Q: The target is dephospho-CoA kinase from Candidatus Naiadarchaeales: MKIIAFVGMPGSGKTLATDFLKEKGISVFRLGDLTDDELKKRKLPRNEENERKIREELRGKFGMQVYADYAVKKLKLLDSKPYVAALDGVRSFEEYSLLKKEFGDDFCAVGLMSGAKIRHSRLHVRPERSLTKEQCVSRDESELKNLNHGSTISMADYHLINEGSDKEHFKREVLALIEKITHHKV

The starting nanobody, numbered sequentially like the target, is: QVQLVESGGGLVQAGDSLRLACAASGITFSNSLMGWFRQAPGKEREYIARIGLYGSSTYYADSVKGRYTISRDNAKNTAYLQMNSLKPEDTANYYCAAIDLFDTEQPLTEFAYWGQGTQVTVSS

The predicted pose of the binder on its target:
């Protein structure tokens, strides 16, 4: 079973790429389910502030890899292994490193590359959870300084540039790469 | 009833090795992060090691890195701490602890389950 993770800075198209895979019937496992479960147990509302506080707390107490520990368990418990699965929410370099250690060449990270001005524009104009310029800079700094996400992006097995506005072109590029990685038509 | 039972402590000389074991019962061990802590007389409890669910991720405090190795055997519901090149400063009561990452009721605010400890004494 190939395991695909899209990695990249905020606004690089990770959610869009993941949605293309879902449209093709590929199973997606969310690392963020650990945070969602914790919010429910604490009776806290789901918002960016609470999600960030829980992520920082769990990573501080249980390690920067804790979300990947959770994801590895979910993947190893599959009764019937599909030819491909996707992970949503691989962020820290420790998470990447654990997944690479556990799955070797079966784990493939795909780096989505977009210029910072383009990413910030996308995050500002999106219909949900839009960000100011200051919030975009703050989130970029957190990804790089606190999660070492730049190392994850640099170590990714493949890279795709996503700077255009043509979603169908991007979809074709993503799916072609998945076919190359898995040796299966999608 | 969850129980964590440490064993393998004792009196040794500086430079010696010891292997601690933590046997778990009443817990879904394969869902749990396992940690080791130590507390020397008059000192705060120190978080010294942690191992992930399948043994592929580890943490070590700087005070023990390179000398201690944490491991686990999920088939035996047991975590281990191999302690090499022991120093008098390693003298402490050693505790294992566990947290179930898939707990549906208890918040993940701290390690939820603790052993009673095993004494390690390192003479010079």
């Amino acid at each position: 079973m190939k395991i695909i993770a899209f990695v990249g800075m905020p606004g690089s198209g990770k959610t869009l790429a993941t949605d293309f895979l879902k449209e093709k019937g590929i199973s997606v496992f969310r690392l963020g389910d650990l945070t969602d479960d914790e919010l429910k147990k604490r009776k806290l509302p789901r918002n960016e502030e609470n999600e960030r506080k829980i992520r920082e707390e769990l990573r501080g107490k249980f390690g920067m890899q804790v979300y990947a520990d959770y994801a590895v368990k979910k993947l190893k418990l599959l009764d019937s292994k599909p030819y491909v699965a996707a992970l949503d929410g691989v962020r820290s370099f420790e998470e990447y490193s654990l997944l690479k250690k556990e799955f070797g060449d079966d784990f493939c990270a795909v780096g989505l590359m977009s210029g910072a001005k383009i990413r910030h524009s996308r995050l500002h104009v999106r219909p949900e959870r839009s960000l100011t310029k200051e919030q975009c800079v703050s989130r970029d700094e957190s990804e790089l300084k606190n999660l070492n996400h730049g190392s994850t992006i640099s170590m990714a097995d493949y890279h795709l540039i996503n700077e255009g506005s043509d979603k169908e072109h991007f979809k074709r590029e993503v799916l072609a790469l998945i076919e190359k990685i898995t040796h299966h038509k999608v | 009833q969850v129980q964590l039972v440490e064993s393998g402590g004792g009196l040794v000389q500086a430079g010696d090795s010891l292997r601690l074991a933590c046997a778990a019962s009443g817990i879904t061990f394969s869902n749990s992060l396992m940690g080791w802590f130590r507390q020397a007389p008059g000192k705060e409890r120190e978080y010294i090691a942690r191992i992930g669910l399948y043994g592929s991720s580890t943490y070590y405090a700087d005070s023990v890195k390179g000398r201690y190795t944490i491991s686990r055997d999920n088939a035996k519901n047991t975590a281990y701490l191999q302690m090499n090149s022991l120093k008098p400063e390693d003298t402490a009561n050693y505790y294992c602890a566990a947290i179930d990452l898939f707990d549906t009721e208890q918040p993940l605010t701290e390690f939820a389950y603790w052993g009673q400890g095993t004494q390690v004494t390192v003479s010079s």

A: All structures and outcomes here are model predictions, and experiments might show something different.

Q: The first candidate has tryptophan in place of the binder's Leu53, in CDR2. Is predicted binding stronger or weaker?

A: Much weaker. Leucine rests against the target's Asp69, whereas tryptophan leaves no reliable docking arrangement. Its large double ring may not fit there.

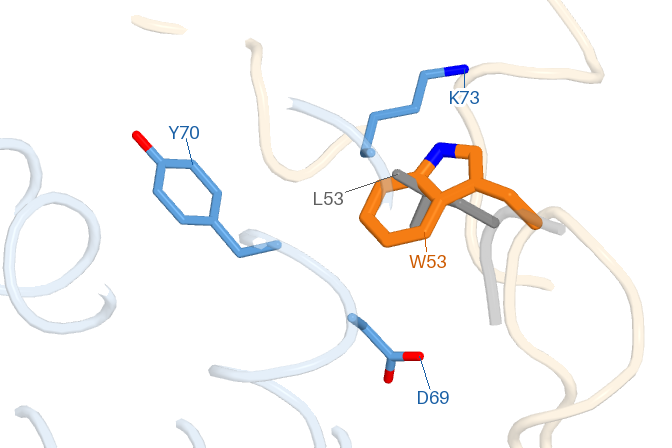
Tryptophan (orange) in place of Leu53 (gray), with the target's Asp69, Tyr70 and Lys73 in blue. Only one of the repeated predictions is pictured each time, with dashes for its possible hydrogen bonds; only those that persist from model to model count as bonds in the text.

Q: Could tyrosine in place of Phe102, in CDR3, boost predicted binding?

A: No, it likely reduces it. Phenylalanine lies against the target's Tyr70, Lys73 and Lys74. Tyrosine hydrogen-bonds to the target's Asp69 backbone but leaves Lys74, and the pose shifts, breaking the bonds from the binder's Ser30 and Asn31 to Lys73. The added hydroxyl seems not to repay that disturbance.

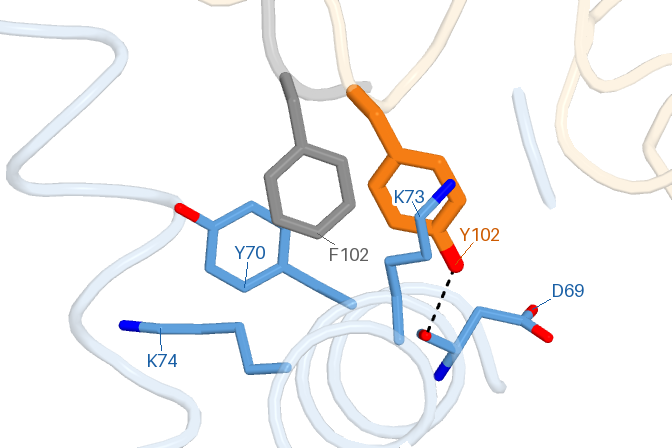
Tyrosine in place of Phe102, with the target's Asp69, Tyr70, Lys73 and Lys74.

Q: With lysine in place of Phe102, does the modelled binder attach better?

A: No, far less well, and its placement becomes uncertain. The swap removes a hydrophobic ring and would put a positive charge beside the target's Lys73 and Lys74, both plausible penalties.

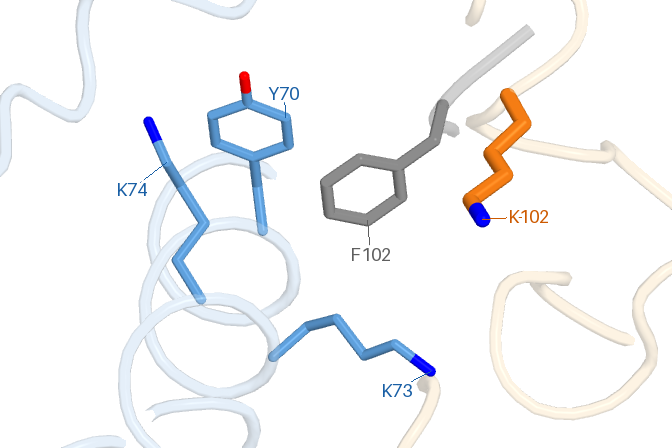
Lysine in place of Phe102, overlaid on the earlier pose, with the target's Tyr70, Lys73 and Lys74.

Q: I only have budget for predicted improvements. Does glycine in place of Leu108, in CDR3, qualify?

A: It doesn't; predicted binding drops sharply. Leucine packs against the target's Glu38 and Leu58, and its backbone bonds to Glu38. Glycine yields no dependable pose, perhaps because it removes that packing and loosens the loop.

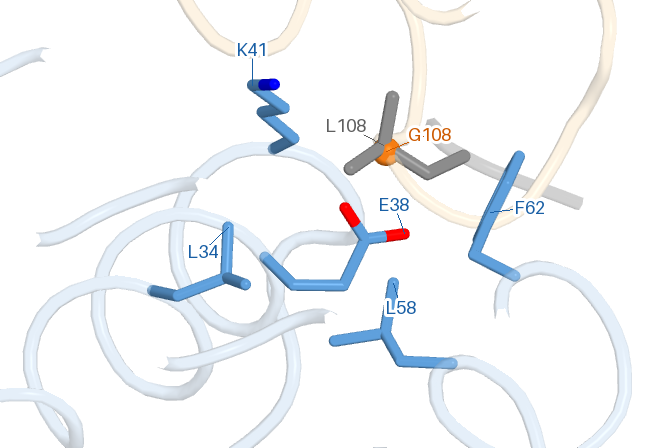
Glycine in place of Leu108, with the target's Leu34, Glu38, Lys41, Leu58 and Phe62.

Q: Is binding predicted to be stronger or weaker with threonine in place of Asn31, in CDR1?

A: Neither; about equal. Asparagine hydrogen-bonds to the target's Lys73, while threonine only grazes its Phe62. The pose shifts, and new contacts, including the binder's Leu53 against Phe62, may offset the losses. The starting design remains the running best.

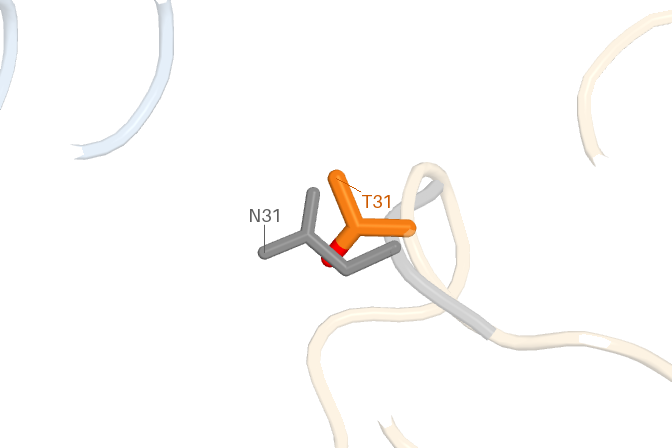
Threonine in place of Asn31, with the old binder overlaid on the new pose and no target residue near enough to draw.

Q: Could isoleucine in place of Leu33, also in CDR1, strengthen modelled binding?

A: Yes, it likely does, and this becomes the running best. Both side chains contact the target's Phe62, but now the binder's Leu101 also reaches the target's Leu34 and Asp69, and its Arg50 bonds to the Lys61 backbone. Isoleucine branches closer to the main chain, which may help neighbouring loops settle.

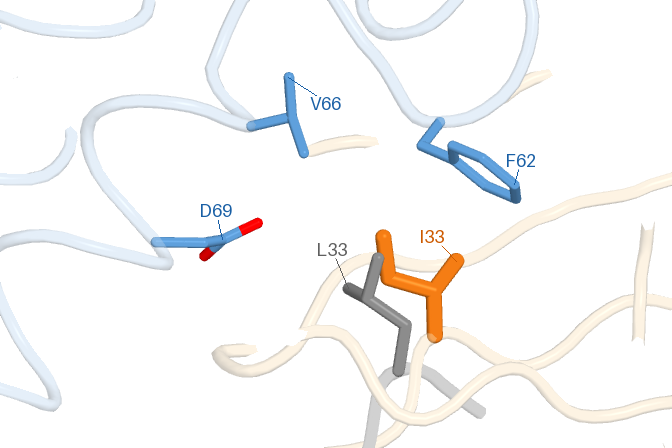
Isoleucine in place of Leu33, with the target's Phe62, Val66 and Asp69.

Q: With Ile33 carried forward, does tyrosine in place of Phe102 make the binder attach better?

A: No, it is predicted to attach less well. The ring again keeps the target's Tyr70 and Lys73 but loses Lys74, this time bonding to the Tyr70 backbone. The site appears to prefer an unsubstituted ring.

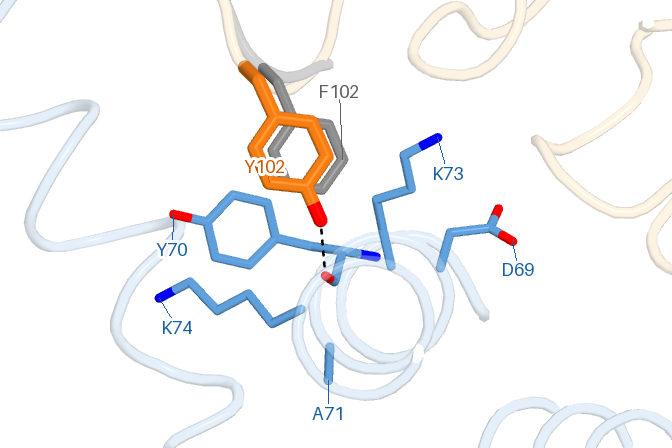
Tyrosine in place of Phe102, with the target's Asp69, Tyr70, Lys73 and Lys74.

Q: Does arginine in place of Tyr54, in CDR2, qualify as an improvement?

A: It doesn't; computed binding goes down. In the running best, tyrosine touches the target's Val72, Leu98 and Glu102. Arginine keeps Leu98, meets Gln65 and forms a salt bridge with Asp69, but the binder's Ser30 and Asn31 lose their bonds to the target's Lys73. An exposed charge pair may be poor compensation for those bonds and the ring's packing.

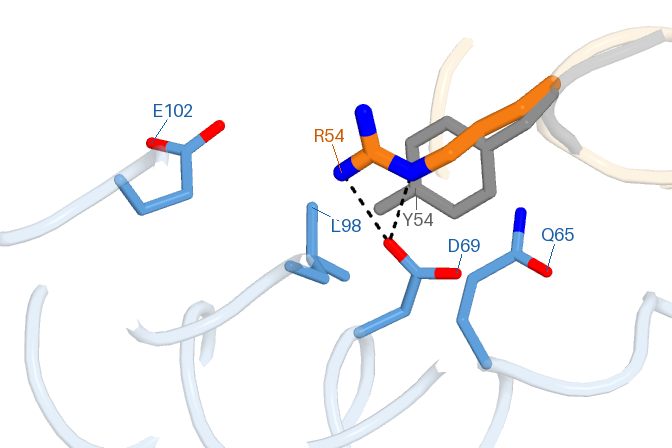
Arginine in place of Tyr54, with the old binder overlaid on the new pose and the target's Gln65, Asp69, Leu98 and Glu102.

Q: Stronger or weaker with alanine in place of Leu53?

A: Far weaker, by prediction. Alanine gives up leucine's contact with the target's Asp69 and finds no lasting partner, while hydrogen bonds to the target's Lys73 and Lys61 disappear elsewhere. Taken with tryptophan, this suggests the position needs intermediate bulk.

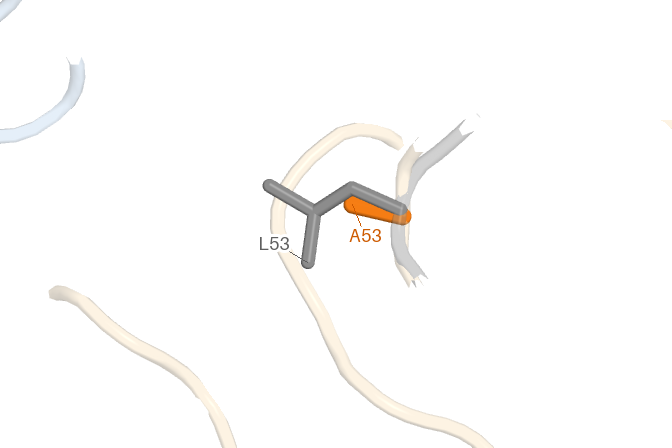
Alanine in place of Leu53, with the old binder overlaid on the new pose and no target residue within drawing range.

Q: Could asparagine in place of Arg50, in CDR2, boost binding?

A: Yes, it is predicted to, and it joins Ile33 in the running best. Arginine packs against the target's Lys61 and Phe62 and bonds to the Lys61 backbone; asparagine merely brushes that stretch. Elsewhere, the binder's Ser30 and Leu53 make new contacts with the target's Lys73, and its Thr58 bonds to the Met64 backbone. A shorter, neutral side chain may let the surrounding surface seat better.

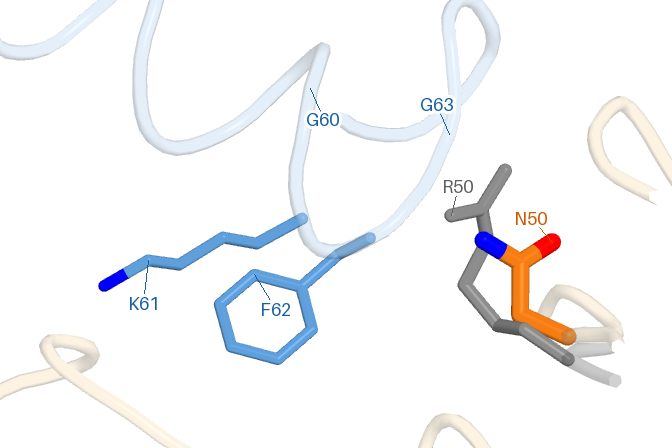
Asparagine in place of Arg50, with the target's Gly60, Lys61, Phe62 and Gly63.

Q: With glutamine in place of that new Asn50, does the binder attach better?

A: No, less well in the model. Glutamine makes more direct contact, touching the target's Phe62 and bonding to its backbone, but the binder's Ser30 and Leu53 lose those new contacts with the target's Lys73. Since glutamine is also neutral, length seems to matter here.

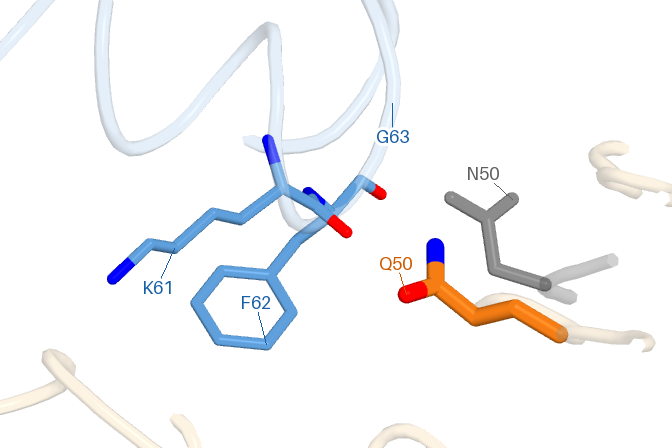
Glutamine in place of Asn50, with the target's Lys61, Phe62 and Gly63.

Q: Does glycine in place of Leu101, in CDR3, earn a place in my budget?

A: It doesn't; predicted binding falls steeply, with no trustworthy pose. Leucine nestles among the target's Leu34, Val66, Asp69 and Tyr70. Glycine would leave this largely hydrophobic patch uncovered and may make the loop floppier.

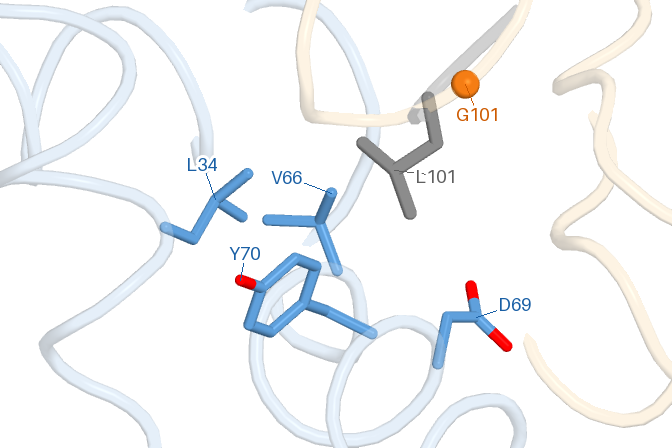
Glycine in place of Leu101, overlaid on the earlier pose, with the target's Leu34, Val66, Asp69 and Tyr70.

Q: Is modelled binding stronger or weaker with asparagine in place of Thr58, in CDR2?

A: Stronger, so this swap enters the running best. Threonine bonds to the target's Gln65 and the Met64 backbone. Asparagine keeps Gln65 and trades Met64 for contact with Glu94, while the binder's Ser56 settles against Gln65. The amide's longer reach may suit this polar patch.

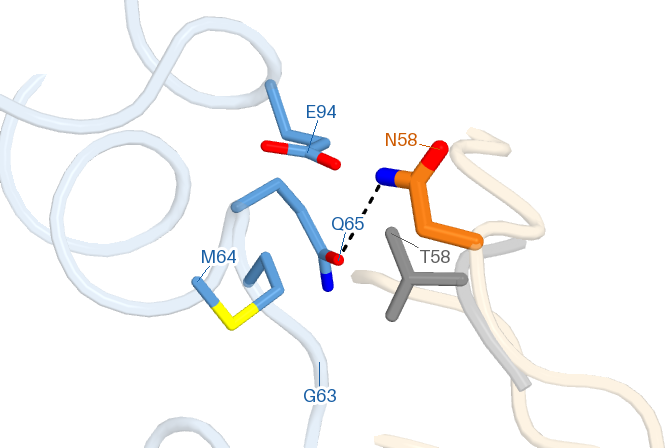
Asparagine in place of Thr58, with the target's Gly63, Met64, Gln65 and Glu94.

Q: Could alanine in place of Phe102 improve binding?

A: No, the prediction is a large loss, without a credible pose. A methyl group cannot span the target's Tyr70, Lys73 and Lys74. Alanine adds no charge, so losing the ring appears costly in itself.

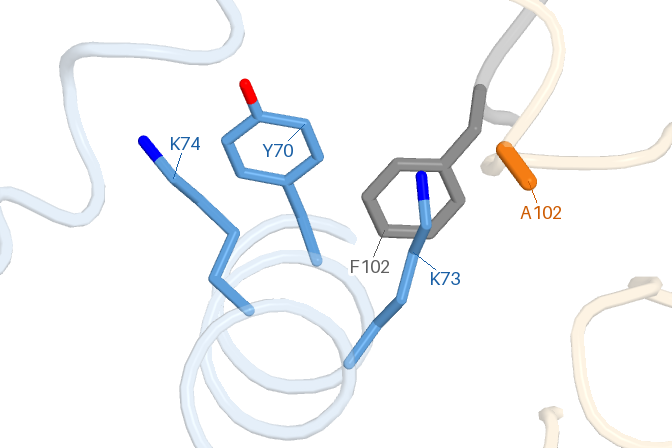
Alanine in place of Phe102, with the target's Tyr70, Lys73 and Lys74.

Q: Does the binder attach better with aspartate in place of Glu110, in CDR3?

A: No, about as before in the model, so the running best stands. Both acids only skim the target's Lys61 and Phe62, leaving little for a shorter chain to change.

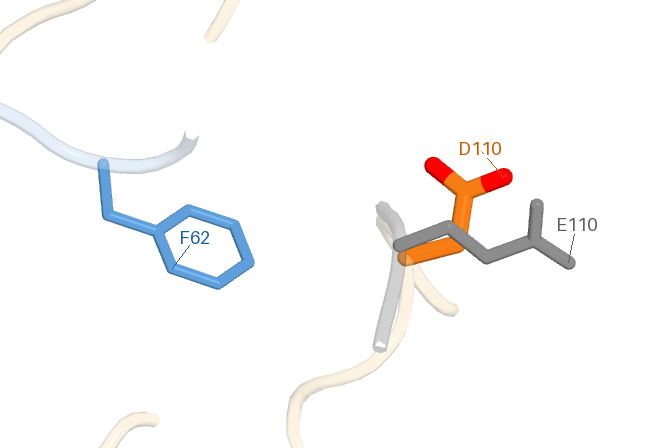
Aspartate in place of Glu110, with the target's Phe62.

Q: Does serine in place of Leu108 qualify for the budget?

A: It doesn't; expected binding goes down. Serine keeps the backbone bond to the target's Glu38, adds a side-chain bond to it and touches Phe62. However, the packing against Glu38 and Leu58 goes, as does the bond from the binder's Gln106 to the target's Lys41. As with glycine, missing hydrophobic bulk is a likely cause.

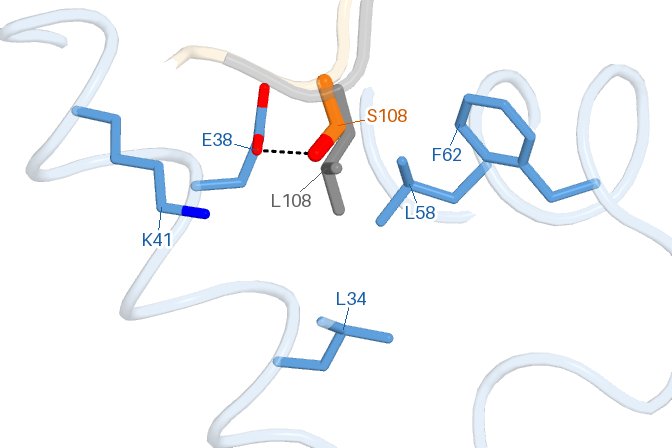
Serine in place of Leu108, with the target's Leu34, Glu38, Lys41, Leu58 and Phe62.

Q: Stronger or weaker with tryptophan in place of Glu105, in CDR3?

A: Neither; predicted binding is about equal, and the swap is not kept. Both residues hardly reach the target's Lys41, although the binder's Pro107 now leans on it. The position probably faces mostly solvent.

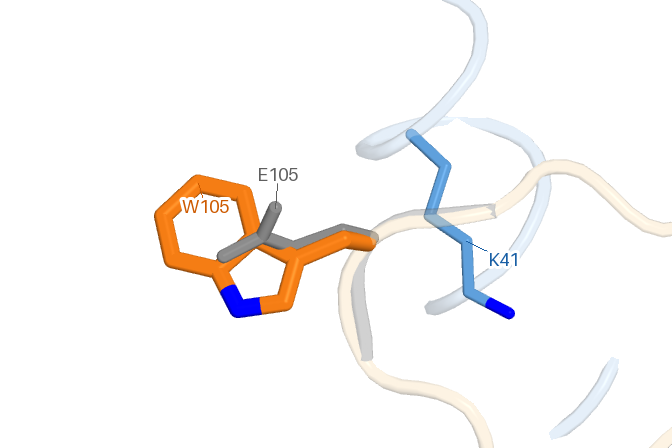
Tryptophan in place of Glu105, with the target's Lys41.

Q: Which design is best overall?

A: The one carrying Ile33, Asn50 and Asn58, predicted to bind far better than the start, with a confidently modelled interface: QVQLVESGGGLVQAGDSLRLACAASGITFSNSIMGWFRQAPGKEREYIANIGLYGSSNYYADSVKGRYTISRDNAKNTAYLQMNSLKPEDTANYYCAAIDLFDTEQPLTEFAYWGQGTQVTVSS

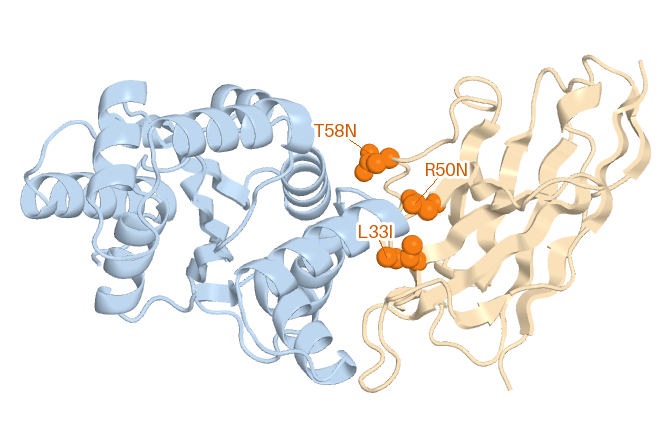
The final complex, with the target pale blue, the binder pale orange and the changed side chains as orange spheres.

Q: What does this target want from a binder?

A: The predictions favor hydrophobic anchors against its helices. In CDR3, that means Leu101 against the target's Leu34, Val66 and Tyr70, Phe102 across Tyr70, Lys73 and Lys74, and Leu108 against Glu38 and Leu58. In CDR2, they favor medium-sized Leu53 beside the target's Asp69 and aromatic Tyr54 near Val72.

Around those anchors, they favor a branched Ile33 against the target's Phe62, a short, neutral Asn50 by the Lys61 backbone, and Asn58 reaching Gln65 and Glu94. Binder positions 31, 105 and 110 tolerate the swaps tried.

They disfavor shrinking the anchors, enlarging position 53 to tryptophan, lengthening position 50, or trading snug packing for a new hydrogen bond or salt bridge.